Q: The target is a bacterial response regulator, or possibly one domain of it, and the binder is a nanobody.

Target: MNSDYILSIEDNNTDIVLMNRIFKKSIPEFAIKHITDGQEAMAYVESETFRSHLPKLILLDIKVPKLNGLEILKRFRKKEEFQAIPVVMMSSSDRKDEIEKAYELGANSFMEKPRTYPELSKALPALINYWIVYNK

Starting nanobody: QVQLVESGGGLVQAGGSLRLSCAASGFIDDEYFIYWYRQAPGKEREWVAAIDDDEDDTEYADSVKGRFTISRDNAKNTVYLQMNSLKPEDTAVYYCYVQHRQEYWGQGTQVTVSA

Where is the site?

A: It covers the target's helix from Asn13 to Lys25 and a neighboring stretch around Arg115 to Pro118. Numbering runs sequentially along each chain, without an antibody scheme. All structures and shifts in binding here are computed, not measured. Each round is compared with the baseline, the best design so far.

Q: The first round puts glutamine in place of the binder's Tyr35, a CDR1 residue lying against the target's Thr14 and Val17. What happens?

A: It is a large predicted loss, and no reliable complex emerges. Glutamine probably cannot replace the broad ring covering that part of the helix.

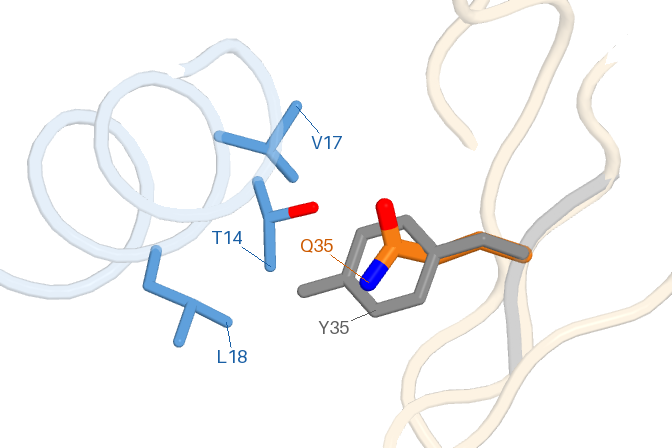
Glutamine in place of Tyr35 near the target's Thr14, Val17 and Leu18, with the old side chain gray, the new one orange and target residues blue. The close-ups each come from a single predicted structure, whose polar contacts are dashed; the description keeps to bonds found in a majority of the models.

Q: What about leucine in place of Phe33, which contacts the target's Leu18, Arg21 and Tyr117 from CDR1?

A: That ranks higher and becomes the baseline. Leucine keeps those partners, while the binder's Tyr35 gains a hydrogen bond to the target's Thr14 backbone and its Asp52 settles against Arg21. A smaller hydrophobic group may let its neighbors sit closer.

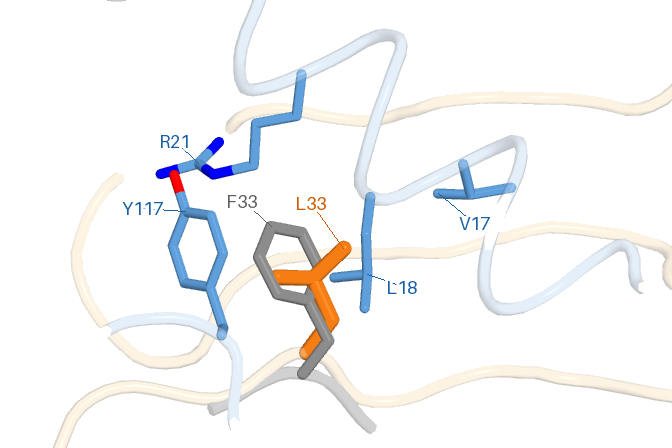
Leucine in place of Phe33, with the target's Val17, Leu18, Arg21 and Tyr117.

Q: Next come isoleucine in place of that Leu33 and serines in place of His100 and Arg101. Both CDR3 residues touch the target's Thr116, and Arg101 bonds backbone to backbone with its Arg115.

A: The combination is a predicted loss. Isoleucine keeps leucine's partners and adds the target's Val17, but the serines only graze the target and the backbone bond disappears. The looser CDR3 may be responsible, though no change is isolated.

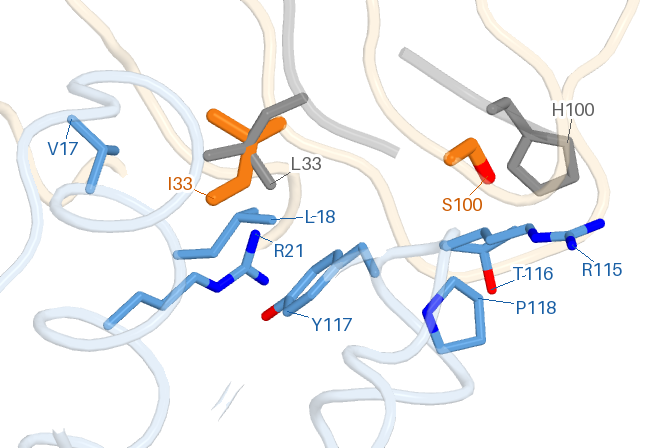
Isoleucine in place of Leu33 and serine in place of His100, with target residues including Leu18, Arg21, Thr116 and Tyr117.

Q: And tyrosine in place of Asp52, a CDR2 residue salt-bridged to the target's Arg21?

A: This is expected to be a much weaker binder, with no dependable pose. Removing the negative charge and adding a bulky ring beside the arginine could both hurt.

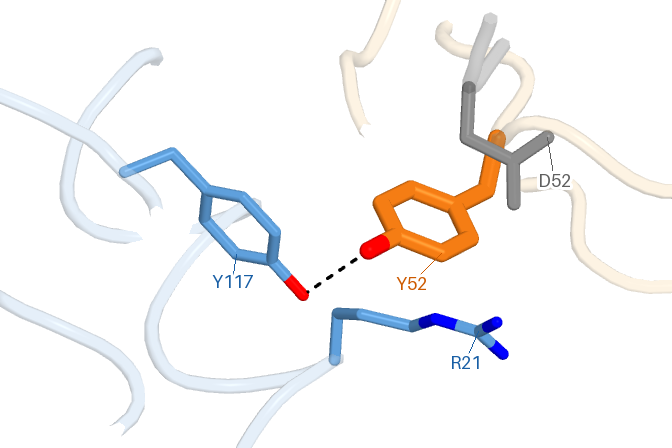
Tyrosine in place of Asp52, with the target's Arg21 and Tyr117.

Q: Its CDR2 neighbor has no lasting target contact. How does asparagine in place of Asp53 fare?

A: It brings a predicted gain and is carried forward. Asn53 makes no lasting contact either, but the binder's Glu31 picks up a salt bridge to the target's Arg21. Any benefit seems indirect, perhaps from less repulsion within a very acidic loop.

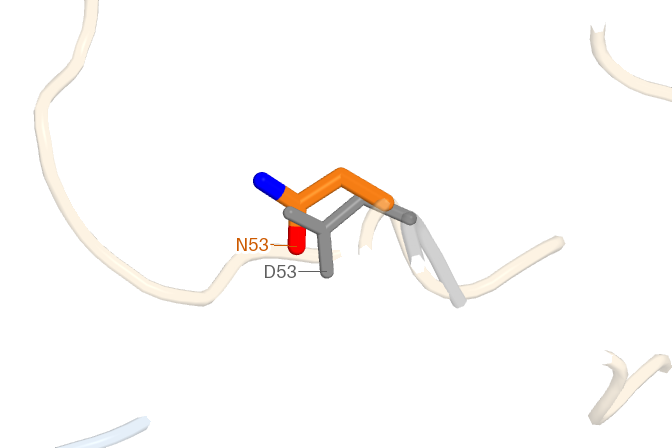
Asparagine in place of Asp53, with no target residue near enough to draw.

Q: Now take threonine in place of Ile28, leucine in place of Gln99 and serine in place of Arg101. Ile28, in CDR1, has no steady contact, while Gln99, in CDR3, brushes the target's Thr14, Asp15 and Arg115. Arg101 has its backbone bond and a salt bridge to the target's Glu119.

A: The variant ranks lower. Leu99 rests on the target's Thr14, but Ser101 keeps neither of arginine's bonds, and CDR1 loses contact with the target's Tyr117 and Pro118. That retreat may explain the result, without singling out a change.

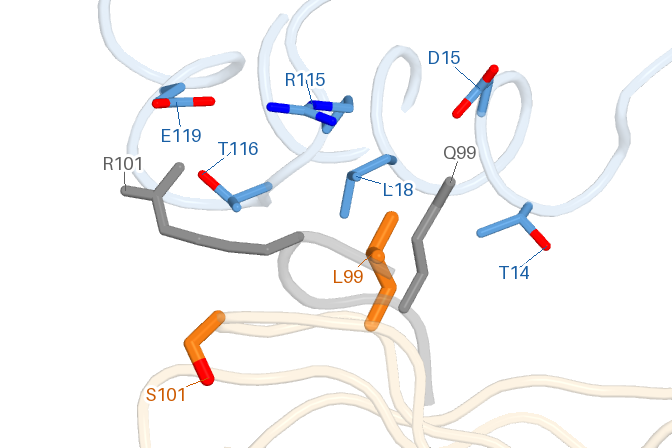
Leucine in place of Gln99 and serine in place of Arg101, with target residues including Thr14, Arg115, Thr116 and Glu119.

Q: What about glutamine in place of His100 alone, where histidine leans on the target's Thr116?

A: The predicted loss is large. Glutamine only skims the target's Arg115 and Thr116, and the binder's Arg101 loses its backbone bond. Histidine may help position this version of the loop.

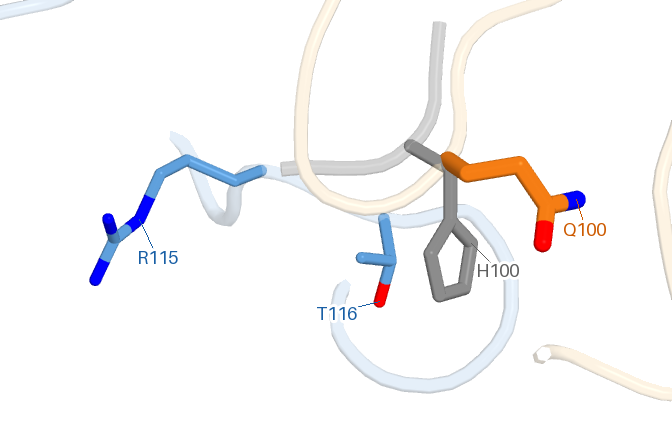
Glutamine in place of His100, with the target's Arg115 and Thr116.

Q: Suppose CDR3 takes leucine in place of Gln99, glycine in place of His100 and serine in place of Arg101. The old residues lie mainly along the target's Thr14, Arg115 and Thr116.

A: That is expected to be a stronger binder, and all three changes enter the baseline. Gly100 bonds backbone to backbone with the target's Tyr117, Ser101 meets Pro118, and Leu99 lightly touches a patch including Leu18. Glycine may let the main chain approach more closely. The same leucine and serine were in a lower-ranking variant with His100 and Thr28, so context appears to matter.

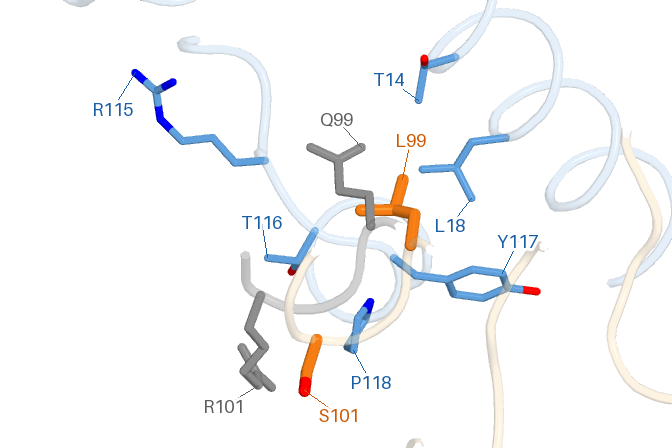
Serine in place of Arg101 and leucine in place of Gln99, with target residues including Leu18, Thr116, Tyr117 and Pro118.

Q: How about asparagine in place of Tyr35, which covers the target's Thr14 and Val17 and hydrogen-bonds to the Thr14 backbone?

A: It ranks far lower. Asparagine still touches and hydrogen-bonds to Thr14 but misses Val17, and the binder's Leu33 loses the target's Leu18. As with glutamine, a polar group seems a poor substitute for the ring.

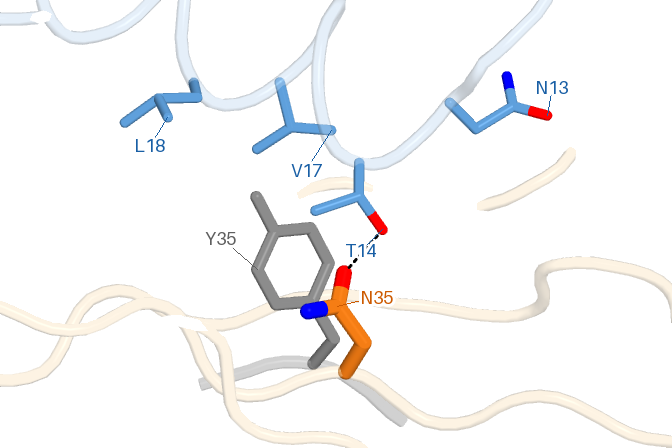
Asparagine in place of Tyr35, with the target's Asn13, Thr14, Val17 and Leu18.

Q: Another round combines lysine in place of Tyr35, isoleucine in place of Ala50 and histidine in place of Tyr97. Ala50, in CDR2, touches the target's Val17, and Tyr97, in CDR3, touches its Thr14, both shared with Tyr35.

A: A large predicted loss follows, with no trustworthy pose. Losing Tyr35 could suffice, judging by its other replacements, but the remaining changes may also disturb the fit.

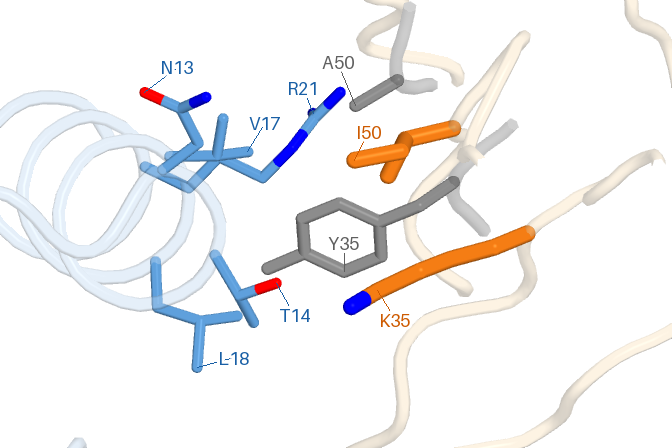
Lysine in place of Tyr35 and isoleucine in place of Ala50, with target residues including Thr14 and Val17.

Q: And glycine in place of Gln102, a CDR3 residue with no steady target contact?

A: The ranking is essentially unchanged, so the baseline stays. Glycine makes no steady contact either, and the binder's Ser101 slips off the target's Pro118, suggesting that this contact adds little.

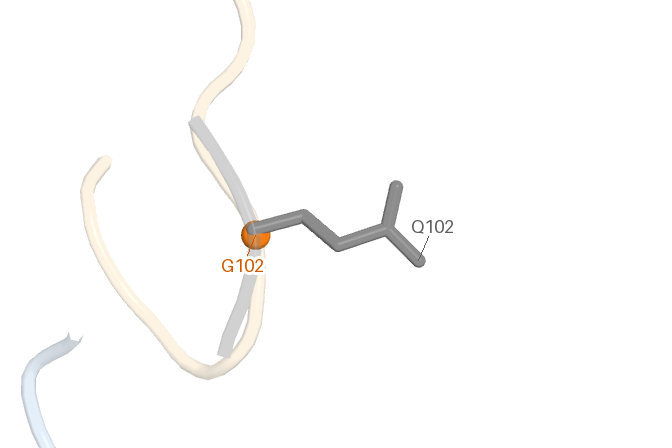
Glycine in place of Gln102, with no target residue near enough to draw.

Q: What does threonine in place of Ile34 do? That CDR1 residue also lacks a regular partner on the target.

A: It ranks higher and joins the baseline. Threonine finds no partner either, and the contacts do not explain the predicted gain.

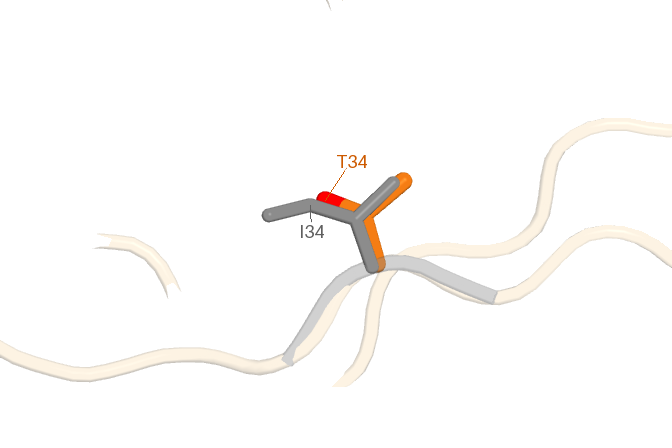
Threonine in place of Ile34, with no target residue near enough to draw.

Q: Consider histidine in place of Tyr32, glutamate in place of Leu33 and glutamine in place of Glu55. In CDR1, Tyr32 grazes the target's Tyr117, and Leu33 sits among its Val17, Leu18, Arg21 and Tyr117. Glu55, in CDR2, pairs with Arg21.

A: The variant is expected to be a far weaker binder, and its placement is uncertain. A charge in leucine's largely hydrophobic seat is a plausible cause, though the other changes may contribute.

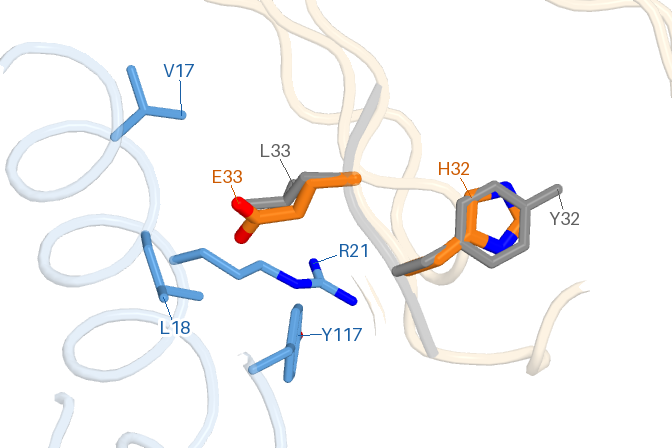
Glutamate in place of Leu33 and histidine in place of Tyr32, with the target's Val17, Leu18, Arg21 and Tyr117.

Q: What about asparagine in place of Asp57, which forms salt bridges from CDR2 to the target's Arg21 and Lys24?

A: It ranks about level and is not kept. Asparagine still lies against Lys24 and hydrogen-bonds to it. Charge seems optional here, perhaps because other binder acids attend to Arg21.

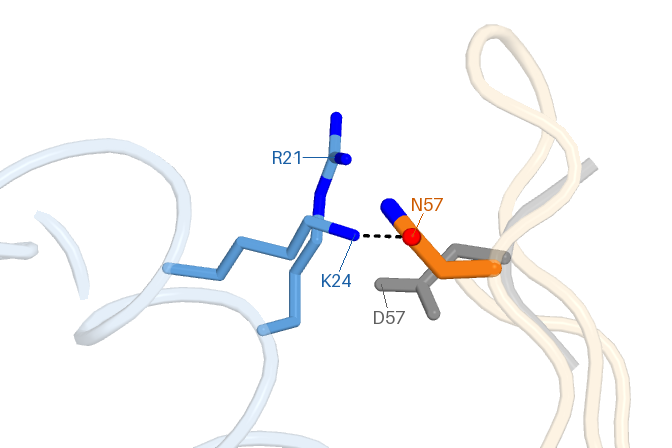
Asparagine in place of Asp57, with the target's Arg21 and Lys24.

Q: Then there is valine in place of Leu33, glutamine in place of Asp57 and phenylalanine in place of Leu99. Leu33 spans the target's Val17, Leu18, Arg21 and Tyr117, Asp57 pairs with its Arg21 and Lys24, and Leu99 lightly touches Thr14, Leu18 and Arg115 through Tyr117.

A: Together they give a large predicted loss. Phe99 presses on the target's Thr14, Leu18, Thr116 and Tyr117, but Val33 retains only Leu18 and Gln57 makes just glancing contact. Valine may be too short, or phenylalanine may hold the surfaces apart. The round cannot separate these explanations.

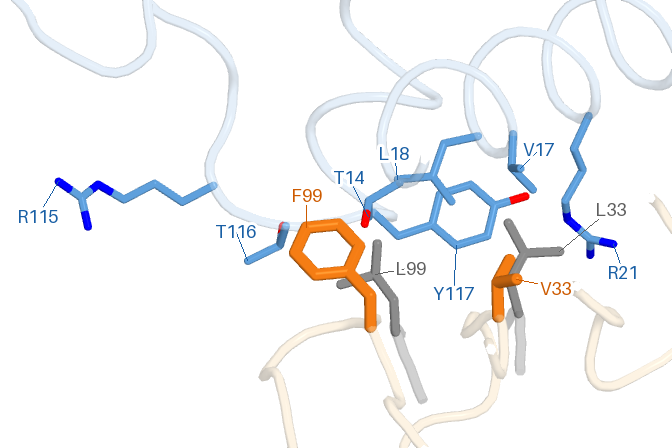
Phenylalanine in place of Leu99 and valine in place of Leu33, with target residues including Thr14, Leu18, Arg21 and Tyr117.

Q: What if the only change is glutamine in place of Leu99, restoring the original residue at that lightly touched patch?

A: It ranks lower, although glutamine hydrogen-bonds to the backbone of the target's Arg115. This isolates leucine as helpful in the current loop, probably because a nonpolar group suits the surface near the target's Leu18 and Tyr117.

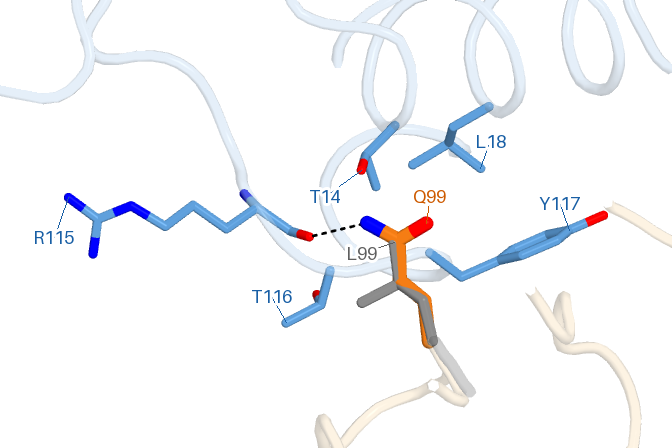
Glutamine in place of Leu99, with the target's Thr14, Leu18, Arg115, Thr116 and Tyr117.

Q: And phenylalanine in place of Asp52, which both touches and forms a salt bridge with the target's Arg21?

A: That is a predicted loss. The ring lies against Arg21, but the salt bridge is gone and the binder's Leu33 loses touch with that arginine. As with tyrosine, aromatic bulk appears less suitable than a small acid.

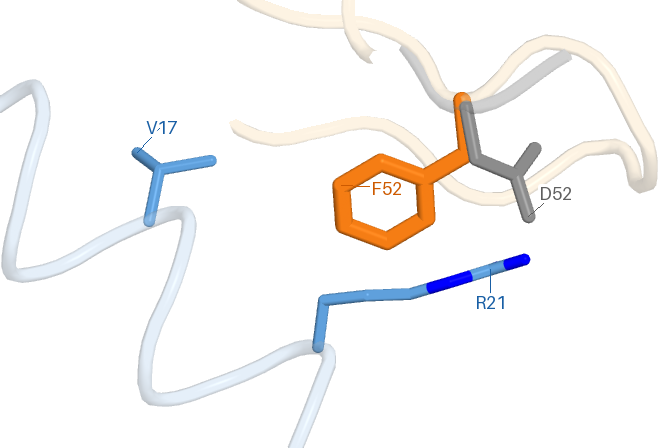
Phenylalanine in place of Asp52, with the target's Val17 and Arg21.

Q: Which design is best overall?

A: The baseline carrying Leu33, Thr34, Asn53, Leu99, Gly100 and Ser101. It ranks far above the start, and its interface is predicted with confidence.

Its sequence: QVQLVESGGGLVQAGGSLRLSCAASGFIDDEYLTYWYRQAPGKEREWVAAIDNDEDDTEYADSVKGRFTISRDNAKNTVYLQMNSLKPEDTAVYYCYVLGSQEYWGQGTQVTVSA

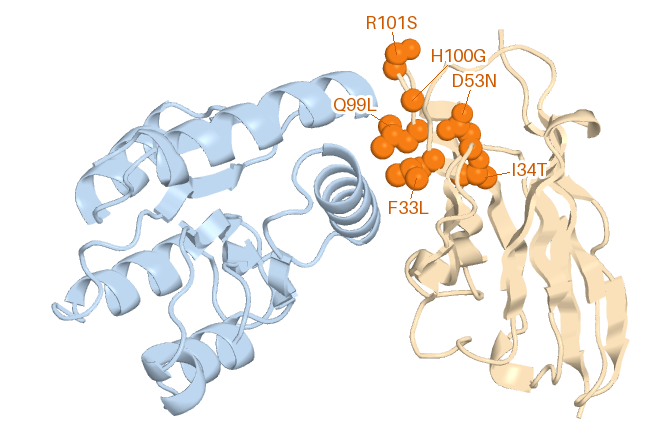
The whole final complex, with the target pale blue, the binder pale orange and side chains that differ from the start as orange spheres.

Q: So what does this target want from a binder?

A: The predictions favor hydrophobic cover on its helix, with acids alongside. The binder's Tyr35 lies over the target's Thr14 and Val17, supported by Tyr37, Trp47, Ala50 and Tyr97, whose individual roles are untested. At binder position 33, leucine is preferred to phenylalanine for reaching the target's Leu18, Arg21 and Tyr117.

The target's Arg21, Lys24 and Lys25 are met by the binder's Glu31, Asp52, Asp54, Glu55 and Asp57. Position 52 favors its small acid, while 57 tolerates neutral asparagine. In CDR3, the predictions favor leucine at 99 within a loop whose Gly100 backbone bonds to the target's Tyr117. Thr34 and Asn53 are favored without steady contact.

The changes to avoid, on these predictions, are polar replacements for Tyr35, aromatic rings at 52 and glutamine in place of His100. Charged or shorter residues at 33 are also suspect, though they appear only alongside other changes.